# An antibody Fv against a HicA family toxin

The target is a type II toxin-antitoxin system HicA family toxin from Spirochaetales: MPSKLTKLIQKMQSQPNNISFDELCYVLEHIGCVKHATGGSHFVFKIPNASLMLSVPKHKPVKATYIRQAFKIFSLEEKLDEED

The starting Fv, with its heavy (HC) and light (LC) chains each numbered sequentially: VH: EVKLHQSGAELVNPGASVKISCKAPGYTFTDEPMEWVKQRPGHGLEWIGEINTENGETNYNEKFKDKATFTADTSSNTAYMQLSSLTSDDSAVYYCAKDDFLYWGQGTTVTVSS VL: DIELTQSPSSMYASLGERVTITCKASQDLLNLLNWFQQKPGKSPKTLIYHALWLGDGVPSRFSGSGSGQDYSLIISSLEFEDMGIYYCLQLYDPPKTFGGGTKLELK

Computed backbone of the complex, before any changes:
């Protein structure tokens, strides 16, 4: 059976308009991102010591554009391929 | 693409109030805060504040907290900014914006007669 | 308040030229910076959001770069329609603040 991480990445790929902020947080934090709260209306997810980061507004639900950006920035399709 | 439509130009007397409207498509009205911006020639652009169009919570730039009042009406998909106690310093073009300023209204010119 | 310093304040460039406009912030913005263009008498049009992402309907000759406190807007090959004033805007902390603008004129 696929892990929770793998299931959520699959859900993000197939249903980008149906991802909660908590689901996005789970995935990004489990691939190594640290979540930074801004003084404004955004969270920034950043891989330590790398230039890879994604900015997401604090409101819910998360718009699909940010889900698609996450796939591109963090190569989430490759994370699915790493599962044996 | 989100299109924001603002109310027309206003010519008003000092000391009066004016209410500017900004209408968004209903499918996106409550998704993102509505932002408000002031632009005067020679003074650049200034952020007035924002309103959460879903729950009505506001965040005002301290410079404008006694000048501007935001409201939102979900039944008409329209956000409003009221400017009170108008002076010549309030003569400007006012913009609404949404989705982290991806989309801007066409602007509303307010002229306070002297 | 976060200060944004744009350079240059104005410039002349030729058609087809690569144009670079910079915005320096008084603190790290974590890429929460937008670039927008404004032509005389027109409303702003966002070109780049969150430092890197192209706005809707914006030509691919526009791109953004930078991180931390130093950001750039790049026009790979200047076209006649690109004349106007370019602004940066930070979204990191309220009050949200704007750069002073860069006026781009045809040489």
């Amino acid at each position: 059976m696929p892990s929770k991480l793998t299931k959520l990445i699959q859900k993000m790929q197939s249903q980008p308009n149906n991802i909660s902020f908590d689901e996005l947080c789970y995935v990004l934090e489990h691939i190594g991102c640290v979540k930074h709260a801004t003084g404004g209306s955004h969270f920034v997810f950043k891989i330590p010591n790398a230039s890879l980061m994604l900015s997401v507004p604090k409101h819910k639900p998360v718009k699909a554009t940010y889900i698609r950006q996450a796939f591109k920035i963090f190569s989430l399709e490759e994370k699915l391929d790493e599962e044996d | 693409e989100v299109k924001l439509h603002q109310s027309g130009a206003e010519l008003v007397n000092p000391g009066a109030s004016v209410k500017i409207s900004c209408k968004a498509p209903g499918y996106t009205f409550t998704d993102e805060p509505m932002e408000w911006v002031k632009q005067r020639p020679g003074h650049g652009l200034e952020w007035i504040g924002e309103i959460n169009t879903e729950n009505g919570e506001t965040n005002y730039n301290e410079k404008f907290k006694d000048k501007a009042t935001f409201t939102a009406d979900t039944s008409s998909n329209t956000a409003y900014m009221q400017l009170s106690s108008l002076t010549s310093d309030d003569s400007a073009v006012y913009y609404c914006a949404k989705d982290d300023f991806l989309y801007w209204g066409q602007g509303t010119t307010v002229t306070v007669s002297s | 308040d976060i200060e944004l310093t744009q350079s240059p304040s104005s410039m002349y460039a030729s058609l087809g030229e690569r144009v670079t406009i910079t915005c320096k912030a008084s603190q790290d913005l974590l890429n929460l910076l937008n670039w927008f263009q404004q032509k005389p008498g027109k409303s702003p049009k966002t070109l780049i959001y969150h430092a890197l992402w192209l706005g809707d309907g914006v030509p691919s000759r526009f791109s953004g770069s930078g991180s931390g406190q130093d950001y750039s807007l790049i026009i790979s090959s200047l076209e006649f329609e690109d004349m106007g004033i370019y602004y940066c805007l930070q979204l990191y902390d309220p009050p949200k603040t704007f750069g002073g603008g860069t006026k781009l004129e045809l040489k």

Every structure and outcome here is a prediction, with no affinity measurement behind it.

## CDR-H3 and the light-chain contacts

The first mutant combines HC Asp100→Asn with LC Tyr49→Arg. The aspartate hydrogen-bonds to and rests against target His42, while the framework tyrosine hydrogen-bonds to target Gln69. Computed binding goes down sharply, and no reliable pose emerges. Removing a negative charge and adding a positive one may suit this lysine-rich target poorly, though neither change can be blamed alone.

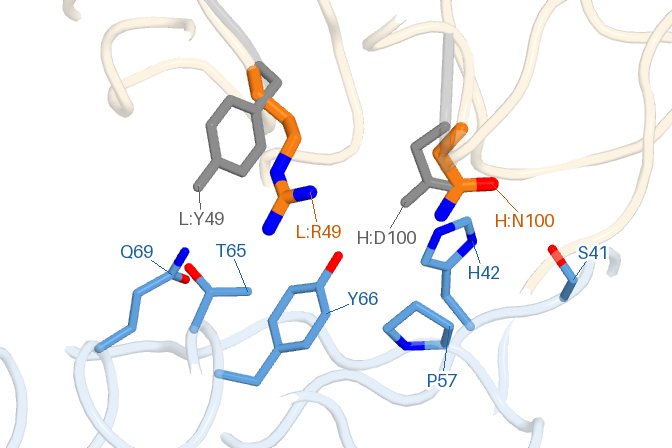
HC Asp100→Asn and LC Tyr49→Arg overlaid on the earlier pose near target His42 and Gln69, with old side chains gray, new ones orange and target residues blue. Dashes in these pictures mark polar contacts in a single prediction; some don't hold up in repeat predictions, and the text doesn't count them.

LC Leu30→Met alters a CDR-L1 residue lying against target His36 and Val44. This mutant ranks better and becomes the incumbent. Methionine keeps the same partners, and its flexible chain may fit the strand surface more comfortably, although LC Tyr92 loses a backbone hydrogen bond to target Gly40.

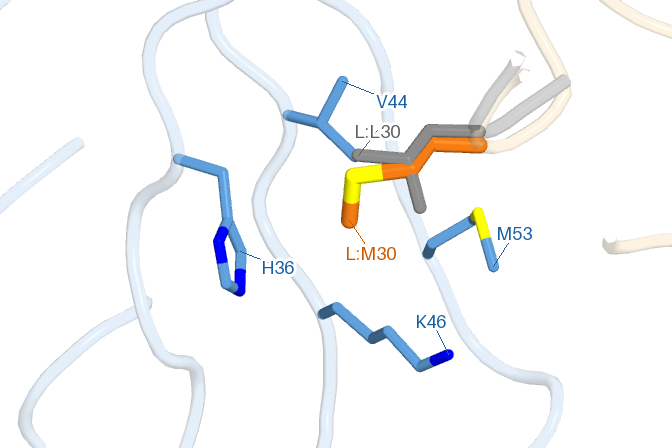
LC Leu30→Met beside target His36 and Val44.

Next, HC Asp99→Trp accompanies LC Leu91→Val. The aspartate forms a salt bridge with target Lys63, and the leucine only grazes target His42. The pair is predicted to be very damaging, leaving no dependable pose. Tryptophan cannot form a salt bridge, a plausible cause, but the valine may contribute.

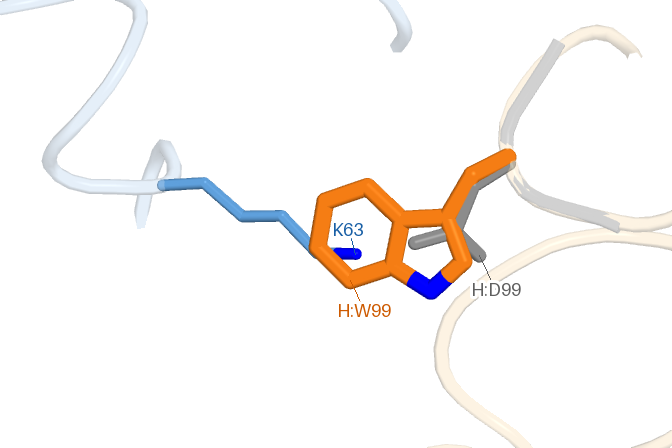
HC Asp99→Trp overlaid on the earlier pose at target Lys63.

HC Asp99→Met changes that same partner of target Lys63 by itself. It ranks far worse, again without a credible pose. Since both hydrophobic replacements remove the charge, the carboxylate is probably what this position needs.

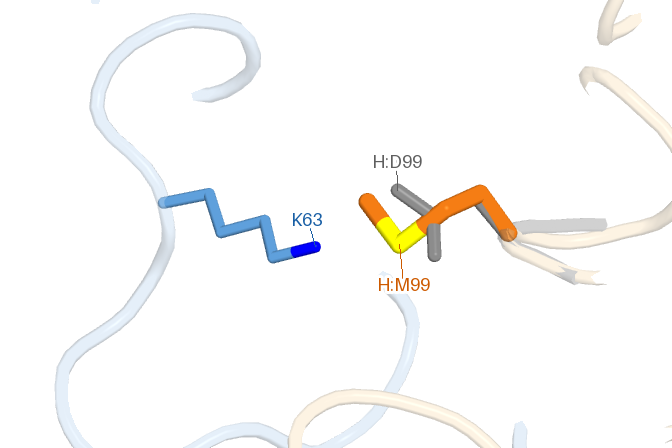
HC Asp99→Met overlaid on the earlier pose at target Lys63.

LC Tyr49→His and LC Pro94→Leu replace the hydrogen-bond partner of target Gln69 and a CDR-L3 proline resting on target Gly39 and Gly40. The result is a much poorer predicted binder whose placement is uncertain. Histidine may fall short of the glutamine, or losing proline may loosen the loop.

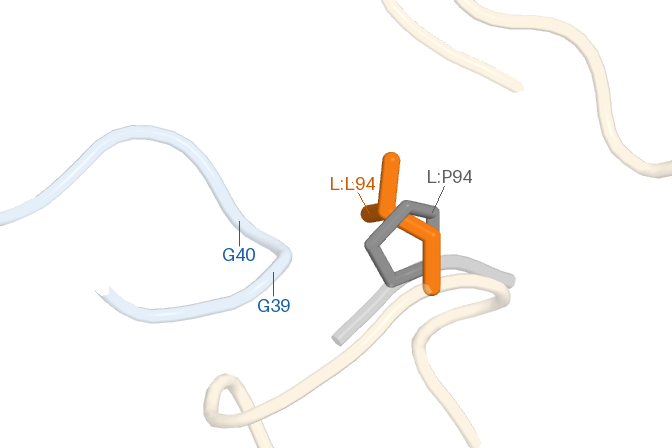
LC Pro94→Leu near target Gly39 and Gly40.

LC Asn31→Tyr comes with LC Tyr92→Ser. The asparagine touches target Met53, while the tyrosine lies against target Thr38 and hydrogen-bonds to it through the backbone. Computed binding drops steeply, and the complex cannot be modelled with confidence. A new ring might crowd the first site, or a missing ring might leave a gap at the second.

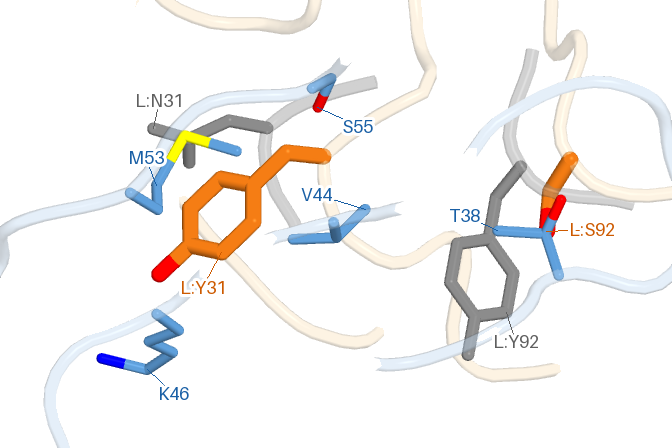
LC Asn31→Tyr and LC Tyr92→Ser near target Met53 and Thr38.

## The target's helix and Lys63

HC Asp100→Glu and LC Tyr49→Ile revisit the residues bonded to target His42 and Gln69. The mutant ranks worse, and its pose shifts. Glutamate still touches His42 but hydrogen-bonds to target Ser55 instead, and isoleucine makes no lasting contact. HC Asp31 and HC Glu32 gain hydrogen bonds to target Tyr66, and the latter also to His42. These apparently fail to offset the losses, which include the HC Asp99 salt bridge and the contact of LC Met30 with target Val44.

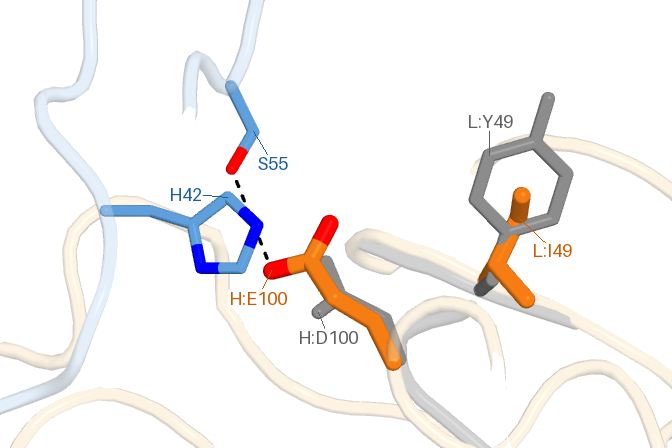
HC Asp100→Glu and LC Tyr49→Ile near target His42 and Ser55, with the old binder overlaid on the new pose.

LC Trp53→Val alters a CDR-L2 residue spanning Gln69, Lys72 and Ile73 on the target's helix. It is predicted to be severely damaging, with no trustworthy pose. Valine is probably too small to cover the surface that the broad indole ring shields.

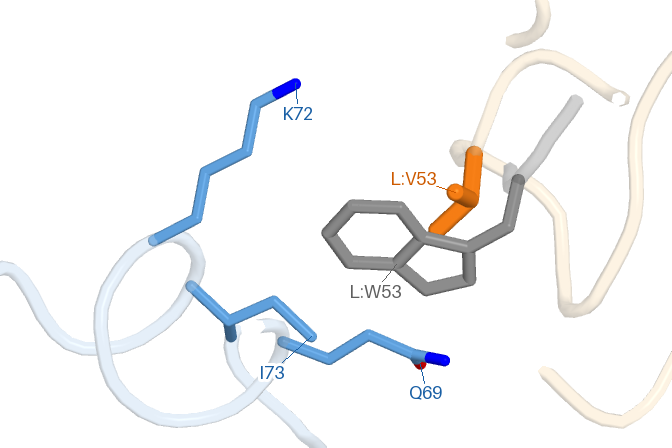
LC Trp53→Val beside target Gln69, Lys72 and Ile73.

HC Glu32→Thr replaces a CDR-H1 residue that leans on target Lys63 and forms a salt bridge with it. Computed binding goes up, making this the incumbent. Threonine scarcely reaches the lysine, but HC Pro33 now meets target His59, LC Asp93 settles against target Gly39, and LC Tyr92 regains its bond to target Gly40. With HC Asp99 already pairing with the lysine, a shorter side chain may let the loops seat more closely.

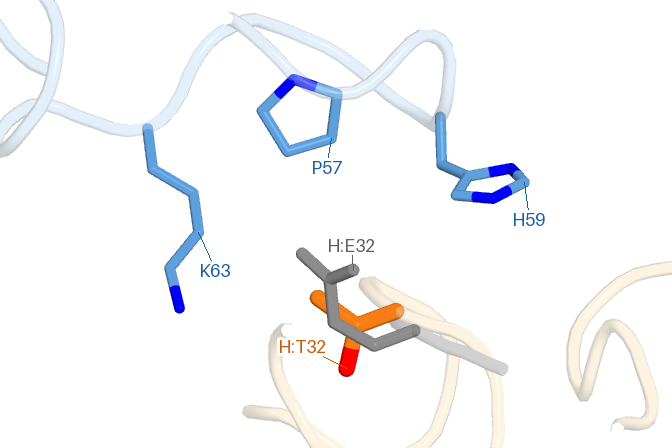
HC Glu32→Thr near target His59 and Lys63.

## CDR-L1, CDR-L3 and the target's loops

HC Thr30→Asn is paired with LC Leu32→Thr. The threonine has no persistent target contact, whereas the leucine sits against target His42 and Ser55. This mutant ranks far worse and yields no convincing pose. Lost hydrophobic bulk at LC position 32 is the likelier cause, though it is not tested alone.

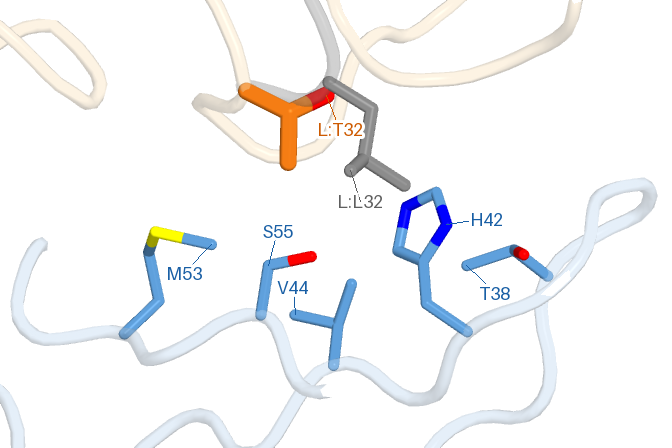
LC Leu32→Thr near target His42 and Ser55.

LC Met30→Leu and LC Asp93→Gly change the residue on target His36 and Val44 and one that touches target Gly39 and hydrogen-bonds to its backbone. Computed binding falls heavily, and the pose becomes unreliable. The starting design docks with leucine here, so suspicion falls more on glycine, which lacks a bonding side chain and may make CDR-L3 too flexible.

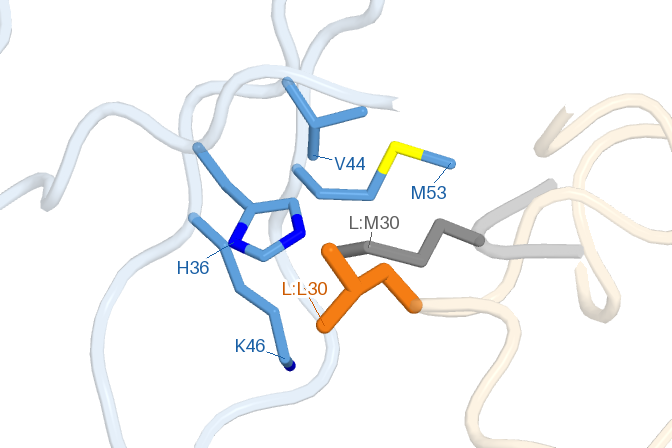
LC Met30→Leu beside target His36 and Val44.

LC Asp93→Asn and LC Pro94→Tyr both alter residues in contact with target Gly39. Together they are predicted to be advantageous, and both enter the incumbent. Asparagine preserves the hydrogen bond, suggesting that it needs no charge. Tyrosine bonds backbone to backbone with Gly39, using an amide hydrogen that proline lacks or its carbonyl, and covers target Gly40 and Ser41. Elsewhere, LC Lys96 hydrogen-bonds to Ser41, LC Leu91 closes on target His42, and the HC Asp31 backbone bonds to target His59. A snugger fit around the glycine loop may explain the gain.

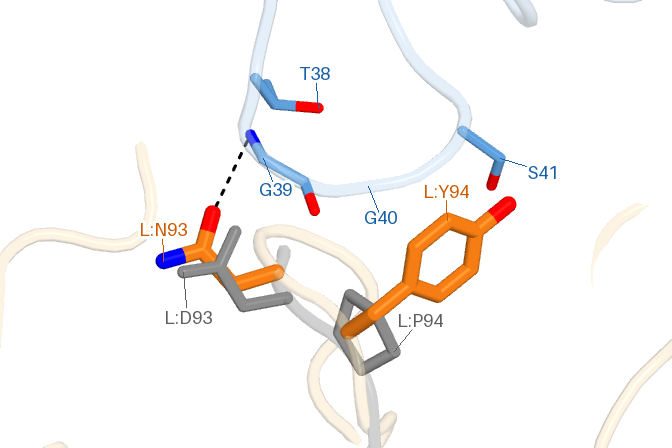
LC Asp93→Asn and LC Pro94→Tyr along target Gly39, Gly40 and Ser41.

HC Pro33→Leu and LC Asn31→Arg replace residues touching target His59 and Met53, respectively. The mutant is a better predicted binder and takes over as the incumbent. Both contacts persist, and arginine adds a hydrogen bond to the backbone of target Ser51. Its long reach may help, but the leucine could share the credit.

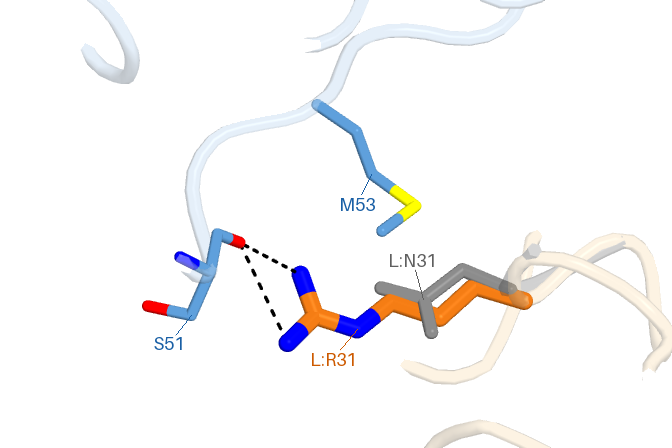
LC Asn31→Arg near target Ser51 and Met53.

HC Leu33→Phe is combined with LC Tyr92→Ser. The leucine rests on target His59. The tyrosine now covers target His36 and Thr38, hydrogen-bonds to His36, and makes backbone bonds to Thr38 and Gly40. Computed binding goes down. Phenylalanine still meets His59, but serine keeps only the backbone bonds, and LC Asn93 loses its bond to target Gly39. HC Asp31 gains a salt bridge to target Lys63, seemingly too little to make up for the missing tyrosine ring, although the phenylalanine may also carry a cost.

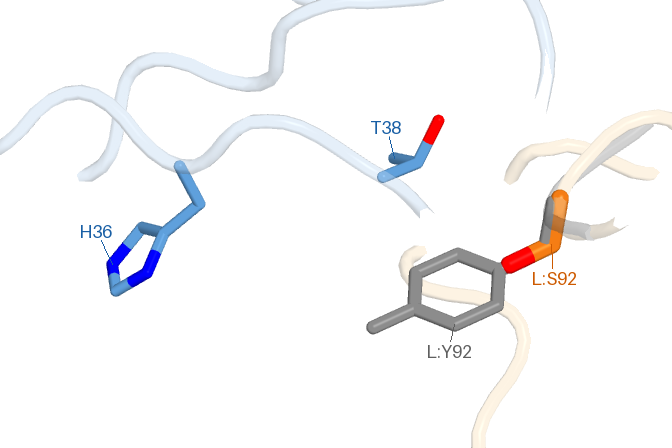
LC Tyr92→Ser beside target His36 and Thr38.

LC Tyr94→Leu changes the residue that covers target Gly40 and Ser41 and bonds to the Gly39 backbone. It ranks worse. Leucine touches only Gly40, the backbone bond to Gly39 passes to LC Tyr92, and LC Lys96 loses its bond to Ser41. The flat ring probably supports this stretch of loop better than a branched chain can.

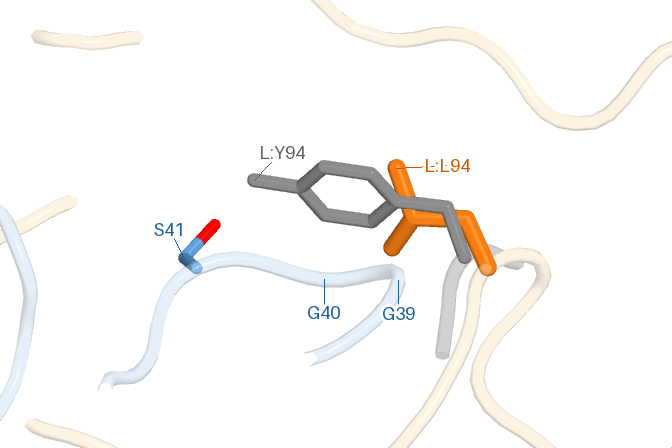
LC Tyr94→Leu near target Gly39, Gly40 and Ser41.

## The interface as a whole

The best design carries HC Glu32→Thr and Pro33→Leu, with LC Leu30→Met, Asn31→Arg, Asp93→Asn and Pro94→Tyr. It is a far better predicted binder than the start, and its interface is modelled with confidence.

Its sequence is: VH: EVKLHQSGAELVNPGASVKISCKAPGYTFTDTLMEWVKQRPGHGLEWIGEINTENGETNYNEKFKDKATFTADTSSNTAYMQLSSLTSDDSAVYYCAKDDFLYWGQGTTVTVSS VL: DIELTQSPSSMYASLGERVTITCKASQDLMRLLNWFQQKPGKSPKTLIYHALWLGDGVPSRFSGSGSGQDYSLIISSLEFEDMGIYYCLQLYNYPKTFGGGTKLELK

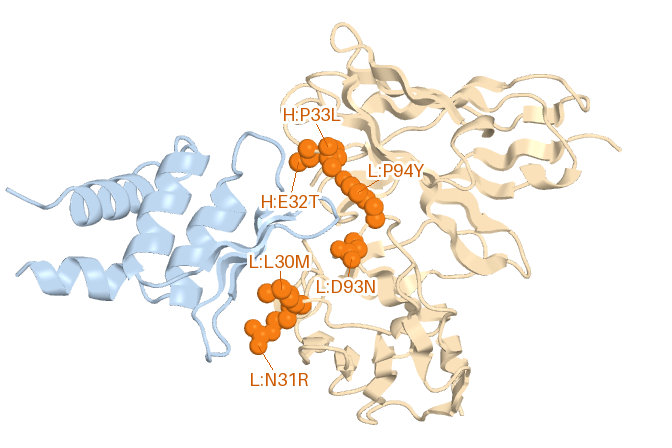
The whole final complex, with the target pale blue, the binder pale orange and side chains that differ from the start shown as orange spheres.

The clearest preferences in the predictions, each from a single change, are aspartate at HC 99 for target Lys63, tryptophan at LC 53 for the helix, tyrosine at LC 94 for the glycine loop, methionine at LC 30 for the strand surface, and threonine over glutamate at HC 32.

Less certainly, because the changes come in pairs, they favor keeping HC Asp100 and LC Leu32 against target His42, LC Tyr49 bonded to target Gln69, and LC Tyr92 over target His36 and Thr38. They also favor a hydrogen-bonding side chain at LC 93, a long donor such as arginine at LC 31, and leucine at HC 33. They weigh against putting hydrophobic residues at HC 99, shrinking the aromatic side chains, and assuming that every salt bridge is worth keeping.